# Shaping a nanobody against a DUF2147 protein

The starting design is a 115-residue nanobody that sits mostly on the loops of its target, a DUF2147 domain-containing protein from Alphaproteobacteria.

Target: MASILPLILAMAAADTAGQAHAGLTPFGRWQTPDRGGIVELYACGAALCGKIVGGANPVERDTKNKNPDLRNRLLMGLVFMTGFRGGPRAWSGGKIYRPADGGTYSGTIRLVGENRLTLTGCIVWPLCRTQNWQRIIPPRQ

Starting nanobody: QVQLVESGGGLVQAGGSLRLSCAASGFTFNAGAMYWYRQAPGKEREWVAAINWSDGSTEYADSVKGRFTISRDNAKNTVYLQMNSLKPEDTAVYYCYVYLDRDYWGQGTQVTVSA

Predicted structure:
């Protein structure tokens, strides 16, 4: 009585399962390990860029910048990631400014599953460090 | 509610041309960019072209520079991809894409370039 129905449902589910994950990207908001920071990854022309949109101290300034003229700028809203290209899941050729040391690094992003990414920053290969970021999922509306 | 619908794909001989359209609905283009991606069988989806909504600036993957042109018609809420001098390696499903509050993809349109 029910044996044909379970088989049909299994075949139908298999037919539709492959389309849900195509083309996920790192765009959106991410929790970083550095000082509880929140970063928004967004489209800047063909590139992916990143800006600081949250953190423990919203009035913190860029005090370790190697250029003294920039040290009084706010970190909130700072575009510190630029030039990442490719996608949808892996983006390369980027540059990362790190306020914690005032340095600039070459960057690569890779989306891992739906809700995690790796950010790799290098001074010069193979002097690289990798962070894991967790996606911030907005509340349902 | 947000929808992207591609059209204009088909079968064409090498050296030929096609014009793809991406009709968008359910959102207003205020900032950000629209993208074309493509995916050949057994390969990862790859970027082809982008157009920035604010200033209309365009960028292209190296493999298509000089052959493909992305453009827009704001009145029709539509983005186009003019593909000239097509090669067999351009064979793929072509997708339009936008990020708003999340990823939005069209259903894709097949482009097949025969030798």
């Amino acid at each position: 009585m029910a044996s044909i129905l379970p088989l049909i449902l299994a075949m139908a589910a298999a037919d539709t399962a492959g389309q849900a994950h195509a083309g996920l990207t790192p765009f959106g908001r991410w929790q970083t390990p550095d000082r509880g920071g929140i970063v928004e990854l967004y489209a800047c022309g063909a590139a992916l860029c990143g800006k600081i949109v949250g953190g423990a101290n919203p009035v913190e300034r860029d005090t370790k910048n190697k250029n003294p003229d920039l040290r009084n700028r706010l970190l909130m809203g700072l575009v510190f990631m630029t030039g990442f290209r490719g996608g949808p899941r892996a983006w390369s050729g980027g540059k990362i400014y790190r306020p914690a040391d005032g340095g600039t690094y070459s960057g690569t992003i890779r989306l891992v599953g739906e809700n995690r990414l790796t950010l790799t920053g290098c001074i010069v290969w193979p002097l690289c460090r990798t962070q894991n970021w967790q996606r911030i999922i907005p509340p349902r509306q | 509610q947000v929808q992207l619908v591609e059209s204009g794909g088909g079968l064409v001989q090498a050296g030929g041309s096609l014009r793809l359209s991406c009709a968008a609905s359910g959102f207003t283009f205020n900032a950000g960019a629209m993208y074309w991606y493509r995916q050949a069988p057994g390969k990862e989806r790859e970027w082809v072209a982008a157009i920035n909504w604010s200033d209309g600036s365009t960028e292209y993957a190296d493999s298509v520079k000089g052959r493909f042109t992305i453009s827009r018609d704001n009145a029709k809420n539509t983005v186009y991809l003019q593909m000239n001098s097509l090669k067999p390696e351009d064979t793929a499903v072509y997708y339009c894409y936008v990020y708003l509050d999340r990823d939005y993809w069209g259903q894709g349109t097949q482009v097949t370039v025969s030798a």

All structures and binding effects here are computed, not measured. Numbering runs sequentially along each chain, and residues are the nanobody's unless assigned to the target.

In CDR3, Tyr97, Tyr99 and Asp103 cover target Thr25, Phe27 and Gly28. Tyr35 of CDR1 joins CDR2 around target Gly45 and Ala46, while Glu59 forms a salt bridge with target Arg85. Framework residues Tyr37, Arg45, Trp47 and Trp105 complete the interface. Each trial is compared with the reference, the best design so far.

## 1. Asn52Gly + Thr58Lys

What is the predicted effect of Asn52Gly + Thr58Lys on binding? Positive. In CDR2, Asn52 rests against target Gly45, whereas Gly52 and Lys58 only graze that loop. Ser57 gains a hydrogen bond to the backbone of target Ala46, and Tyr35 trades target Ala43 and Ala46 for Trp91. Glycine may let CDR2 resettle, but the two effects cannot be separated. Both mutations enter the reference.

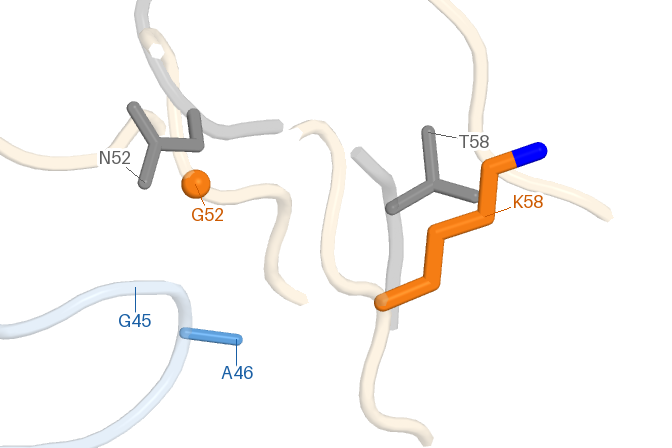
Asn52Gly + Thr58Lys beside target Gly45 and Ala46, with old side chains gray, new ones orange and target residues blue. Only one of the repeated predictions is pictured each time, with dashes for its possible hydrogen bonds; the text goes by what most predictions agree on, which may be fewer bonds.

## 2. Thr28Ile + Gly52Ile

Does Thr28Ile + Gly52Ile bind more tightly than the reference? No, far less tightly, by prediction. Thr28 in CDR1 has no lasting target contact, so isoleucine crowding target Gly45 and Ala46 from position 52 is the likelier cause. The variant cannot be placed reliably, leaving this an inference.

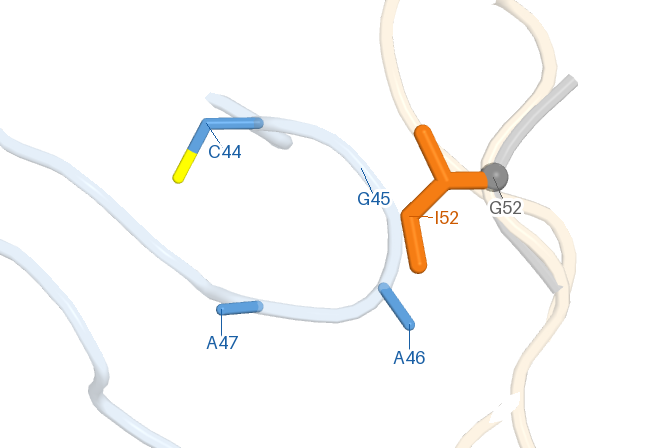
Gly52Ile overlaid on the reference pose, beside target residues Cys44 to Ala47.

## 3. Gly52Leu + Lys58Thr

Does Gly52Leu + Lys58Thr improve binding? No, it is a large predicted regression, with no dependable pose. This variant differs from the starting design only by leucine replacing Asn52, which suggests that a bulky hydrophobic group fits poorly beside target Gly45.

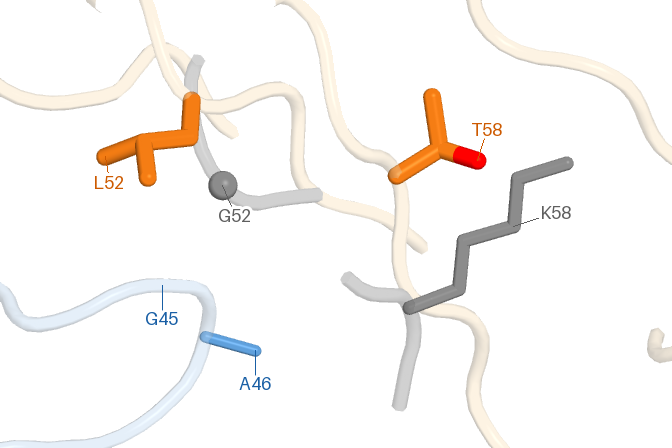
Gly52Leu + Lys58Thr beside target Gly45 and Ala46.

## 4. Gly52Ser + Tyr99Leu

Would Gly52Ser + Tyr99Leu outcompete the reference? No, it is expected to lose badly. Tyr99 lies against target Phe27 and Gly28, where a flat ring may fit better than branched leucine. The new contacts are uncertain, and Ser52 could also contribute.

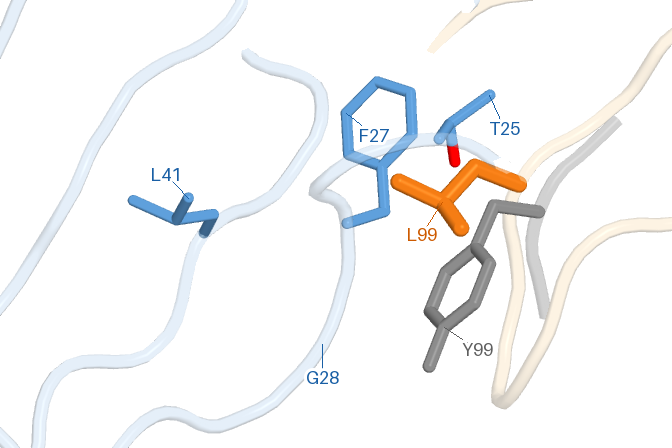
Tyr99Leu overlaid on the reference pose, near target Thr25, Phe27, Gly28 and Leu41.

## 5. Gly32Leu + Tyr99Asp

How would you describe the impact of Gly32Leu + Tyr99Asp? Strongly negative for predicted binding. No clear pose emerges. Aspartate puts a charge where a ring meets target Phe27, while leucine adds bulk where CDR1 skims target Ala43 and Gly45. Either could hurt.

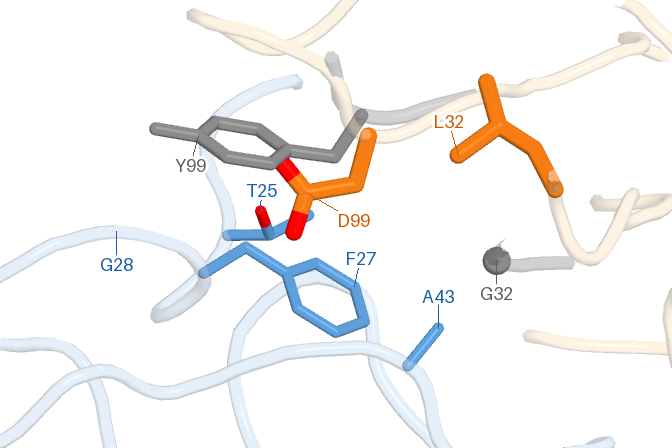
Gly32Leu + Tyr99Asp overlaid on the reference pose, near target Thr25, Phe27, Gly28 and Ala43.

## 6. Tyr97Lys

Can Tyr97Lys out-bind the reference? No, it is predicted to fall far short. Tyr97 hydrogen-bonds to target Thr25 and presses against both it and Phe27. This mutation alone leaves the pose uncertain, probably because flexible, charged lysine cannot replace a rigid ring tipped with a hydroxyl.

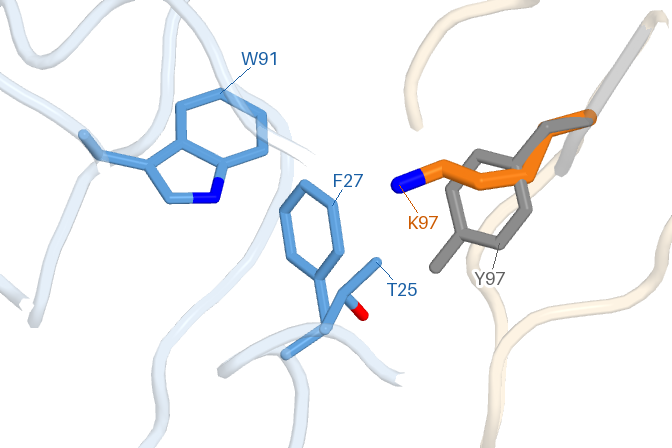
Tyr97Lys overlaid on the reference pose, near target Thr25, Phe27 and Trp91.

## 7. Gly52Asp + Lys58Thr

What does Gly52Asp + Lys58Thr do to computed binding? Little, so the reference stays. Asp52 rests on target Gly45 and Tyr35 regains a hydrogen bond to that residue's backbone, but Ser57 loses its bond and Thr58 makes no stable contact. These changes may cancel out. Only position 52 differs from trial 3, so aspartate suits it much better than leucine.

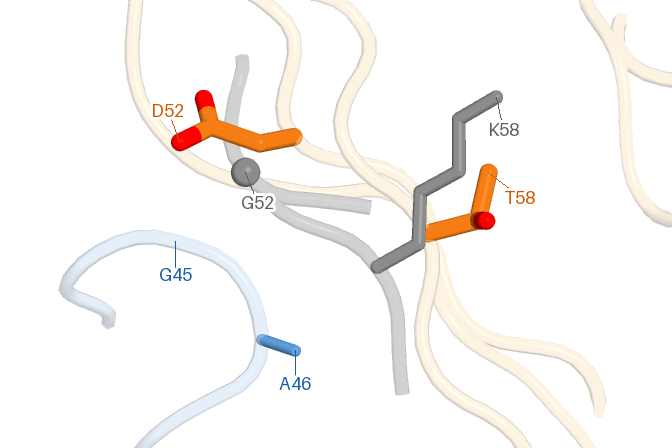
Gly52Asp + Lys58Thr beside target Gly45 and Ala46.

## 8. Ser57Asn

Does Ser57Asn hold the target more tightly than the reference does? No, less tightly in the model. The CDR2 hydrogen bond to the backbone of target Ala46 disappears, and Trp47 and Glu59 lose their packing against target Arg85. Serine's short hydroxyl apparently reaches the backbone in a way the longer amide does not.

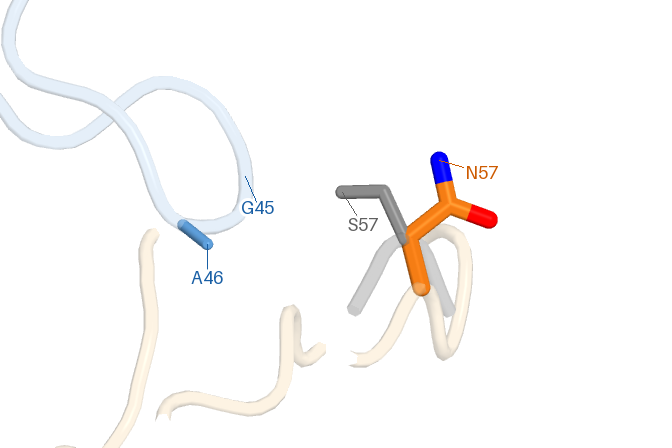
Ser57Asn beside target Gly45 and Ala46.

## 9. Asp103Ser

Does Asp103Ser represent an improvement in binding? Yes, a large predicted improvement, and it joins the reference. Both residues hydrogen-bond to target Thr25, and Arg45 now gains packing against target Ala22. These contacts hardly explain so large a gain. Perhaps serine keeps the bond without the cost of partly burying a charge.

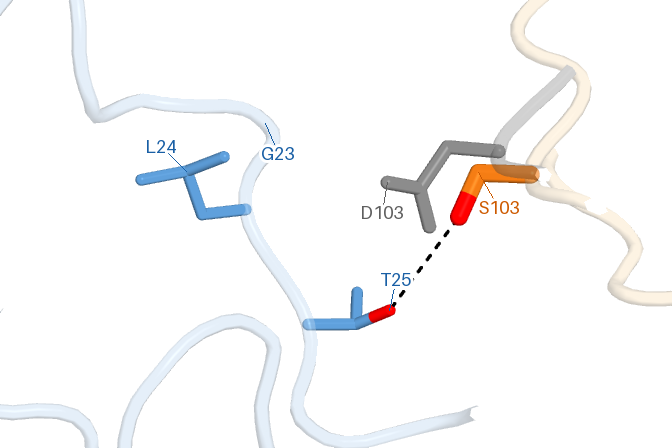
Asp103Ser beside target Gly23, Leu24 and Thr25.

## 10. Tyr35Phe + Tyr97Asn

Would Tyr35Phe + Tyr97Asn outcompete the reference? No, it is predicted to lose heavily, and its placement is unclear. Phe35 retains the ring that meets target Phe27 and Trp91, whereas Asn97 gives up both a ring and reach toward target Thr25. Given trial 6, Asn97 is the stronger suspect.

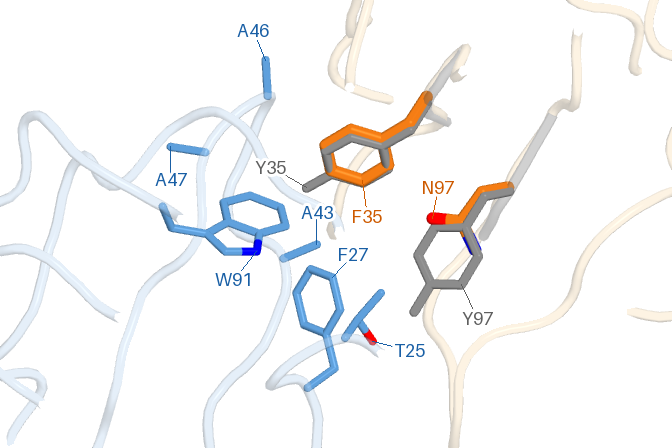
Tyr35Phe + Tyr97Asn overlaid on the reference pose, near target Thr25, Phe27, Ala43 and Trp91.

## 11. Gly32Asp + Ser57Asp

What impact does Gly32Asp + Ser57Asp have on binding? A very negative one, as modelled, with no trustworthy pose. Gly32 skims target Ala43 and Gly45, and Ser57 bonds to the backbone of target Ala46. Two carboxylates may be poorly compensated on this uncharged stretch, though neither is tested alone.

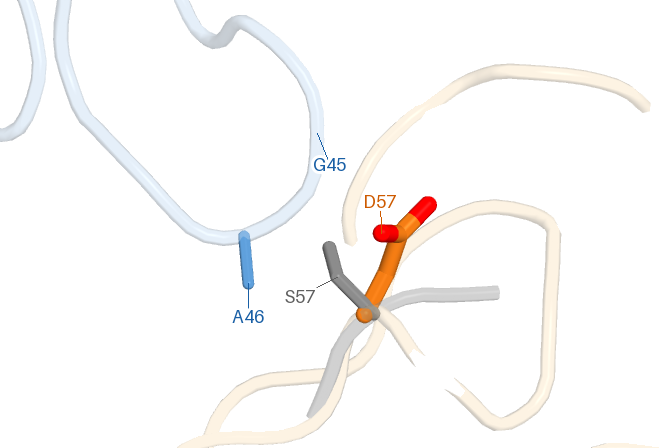
Ser57Asp overlaid on the reference pose, beside target Gly45 and Ala46.

## 12. Gly52Ser + Tyr97Asn

Can Gly52Ser + Tyr97Asn out-bind the reference? No, its computed binding falls far short. The new contacts are unresolved, but losing the tyrosine against target Thr25 and Phe27 could be explanation enough. Serine's own effect at position 52 remains unknown.

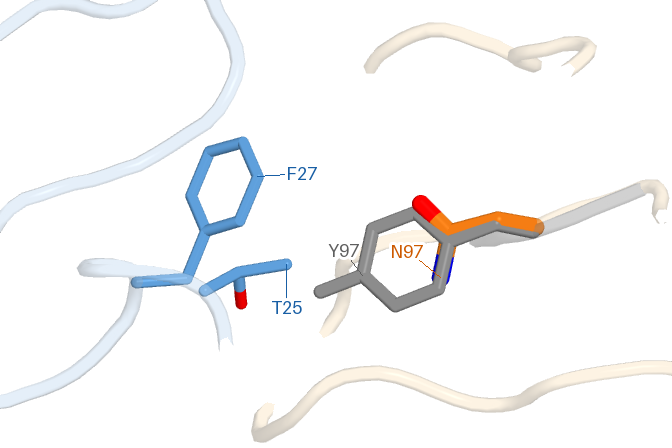
Tyr97Asn overlaid on the reference pose, beside target Thr25 and Phe27.

## 13. Tyr35Phe + Gly56Asp

What is the predicted effect of Tyr35Phe + Gly56Asp on binding? Positive, and both mutations are carried forward. Phe35 keeps its contacts with target Phe27 and Trp91 and adds target Ala43, although Ser103 loses its hydrogen bond. Dropping the hydroxyl plausibly suits this nonpolar patch. Asp56 in CDR2, like the glycine before it, has no lasting target contact, but it could act indirectly.

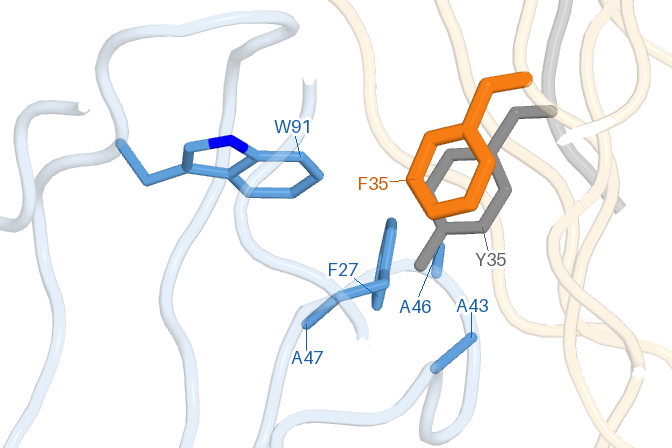
Tyr35Phe among target Phe27, Ala43, Ala46, Ala47 and Trp91.

## 14. Phe35Asp + Tyr99Asp

Does Phe35Asp + Tyr99Asp bind more tightly than the reference? No, it is expected to bind far less tightly. Two rings that touch target Phe27 become short, charged groups, and no reliable pose remains. Lost hydrophobic packing is a likely reason.

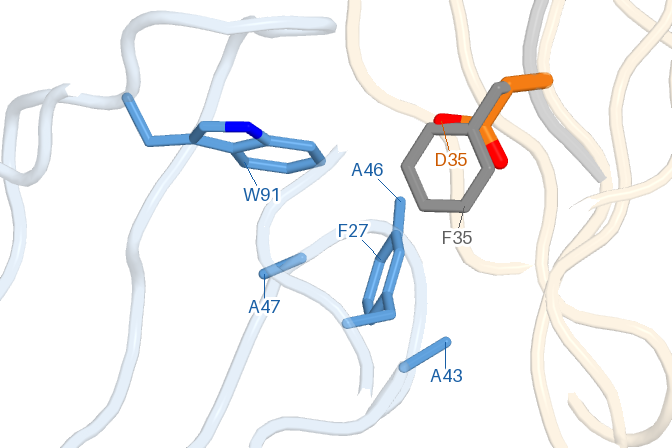
Phe35Asp overlaid on the reference pose, near target Phe27, Ala43 and Trp91.

## 15. Ile51Leu

Does Ile51Leu improve binding? No, predicted binding is about the same, and Ile51 stays. Either side chain at this CDR2 position only brushes target Ala46, so the swap between similar hydrophobic residues appears to leave the interface alone.

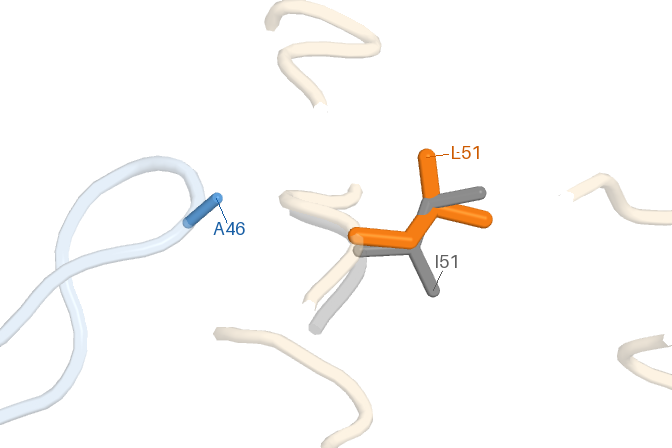
Ile51Leu beside target Ala46.

## 16. Tyr97Arg + Tyr99Gly

Would Tyr97Arg + Tyr99Gly outcompete the reference? No, the prediction has it losing by a wide margin. Both CDR3 rings covering target Thr25, Phe27 and Gly28 are gone, and the pose is in doubt. A long cation and a residue without a side chain probably cannot rebuild that surface.

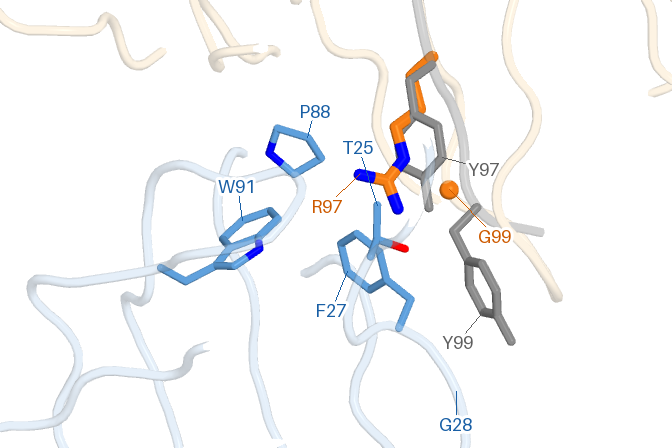
Tyr97Arg + Tyr99Gly overlaid on the reference pose, near target Thr25, Phe27, Gly28, Pro88 and Trp91.

## 17. Tyr97Ile

How would you describe the impact of Tyr97Ile? Strongly negative for modelled binding, with no convincing placement. Isoleucine offers neither a hydroxyl for target Thr25 nor a flat face for target Phe27, suggesting that hydrophobicity alone is not enough here.

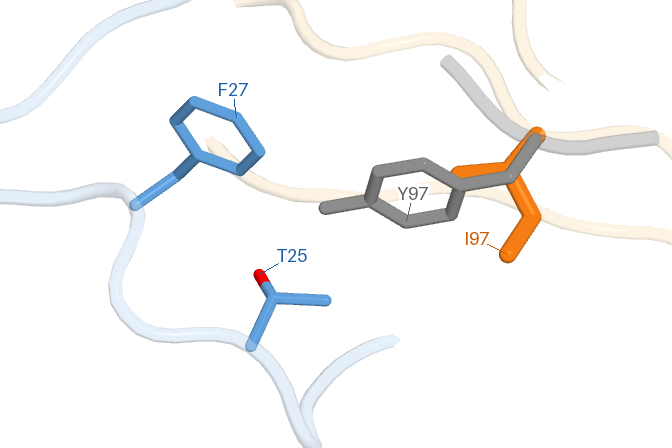
Tyr97Ile overlaid on the reference pose, beside target Thr25 and Phe27.

## What this target wants

The best design comes from trial 13 and carries Tyr35Phe + Asn52Gly + Gly56Asp + Thr58Lys + Asp103Ser. It is predicted to bind far better than the start, with a confidently modelled interface.

Final nanobody: QVQLVESGGGLVQAGGSLRLSCAASGFTFNAGAMFWYRQAPGKEREWVAAIGWSDDSKEYADSVKGRFTISRDNAKNTVYLQMNSLKPEDTAVYYCYVYLDRSYWGQGTQVTVSA

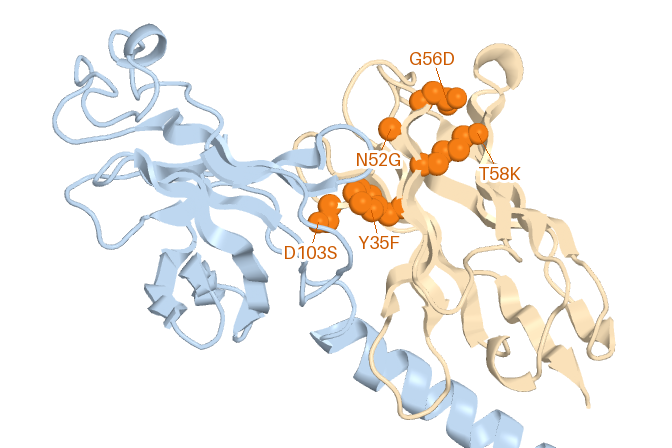
The final complex, with the target pale blue, the nanobody pale orange and side chains that differ from the start as orange spheres.

The predictions favor aromatic rings around target Phe27: Phe35, Tyr97 and Tyr99. The evidence is firmest for Tyr97, the only one mutated alone. They also favor small polar residues nearby, with Ser57 bonding to the backbone of target Ala46 and neutral serine replacing Asp103. Position 52 accommodates glycine or aspartate.

Several untested positions also carry the modelled interface. Tyr37, Trp47 and Trp105 hydrogen-bond to the target's backbone, Arg45 lies against target Ala22 and Pro88, Ala50 meets target Ala46, and Glu59 pairs with target Arg85.

The predictions argue against replacing Tyr97, lengthening Ser57 or placing a bulky hydrophobic residue at position 52. Less certainly, since these mutations come in pairs, they disfavor enlarging Gly32 and removing the rings at positions 35 and 99.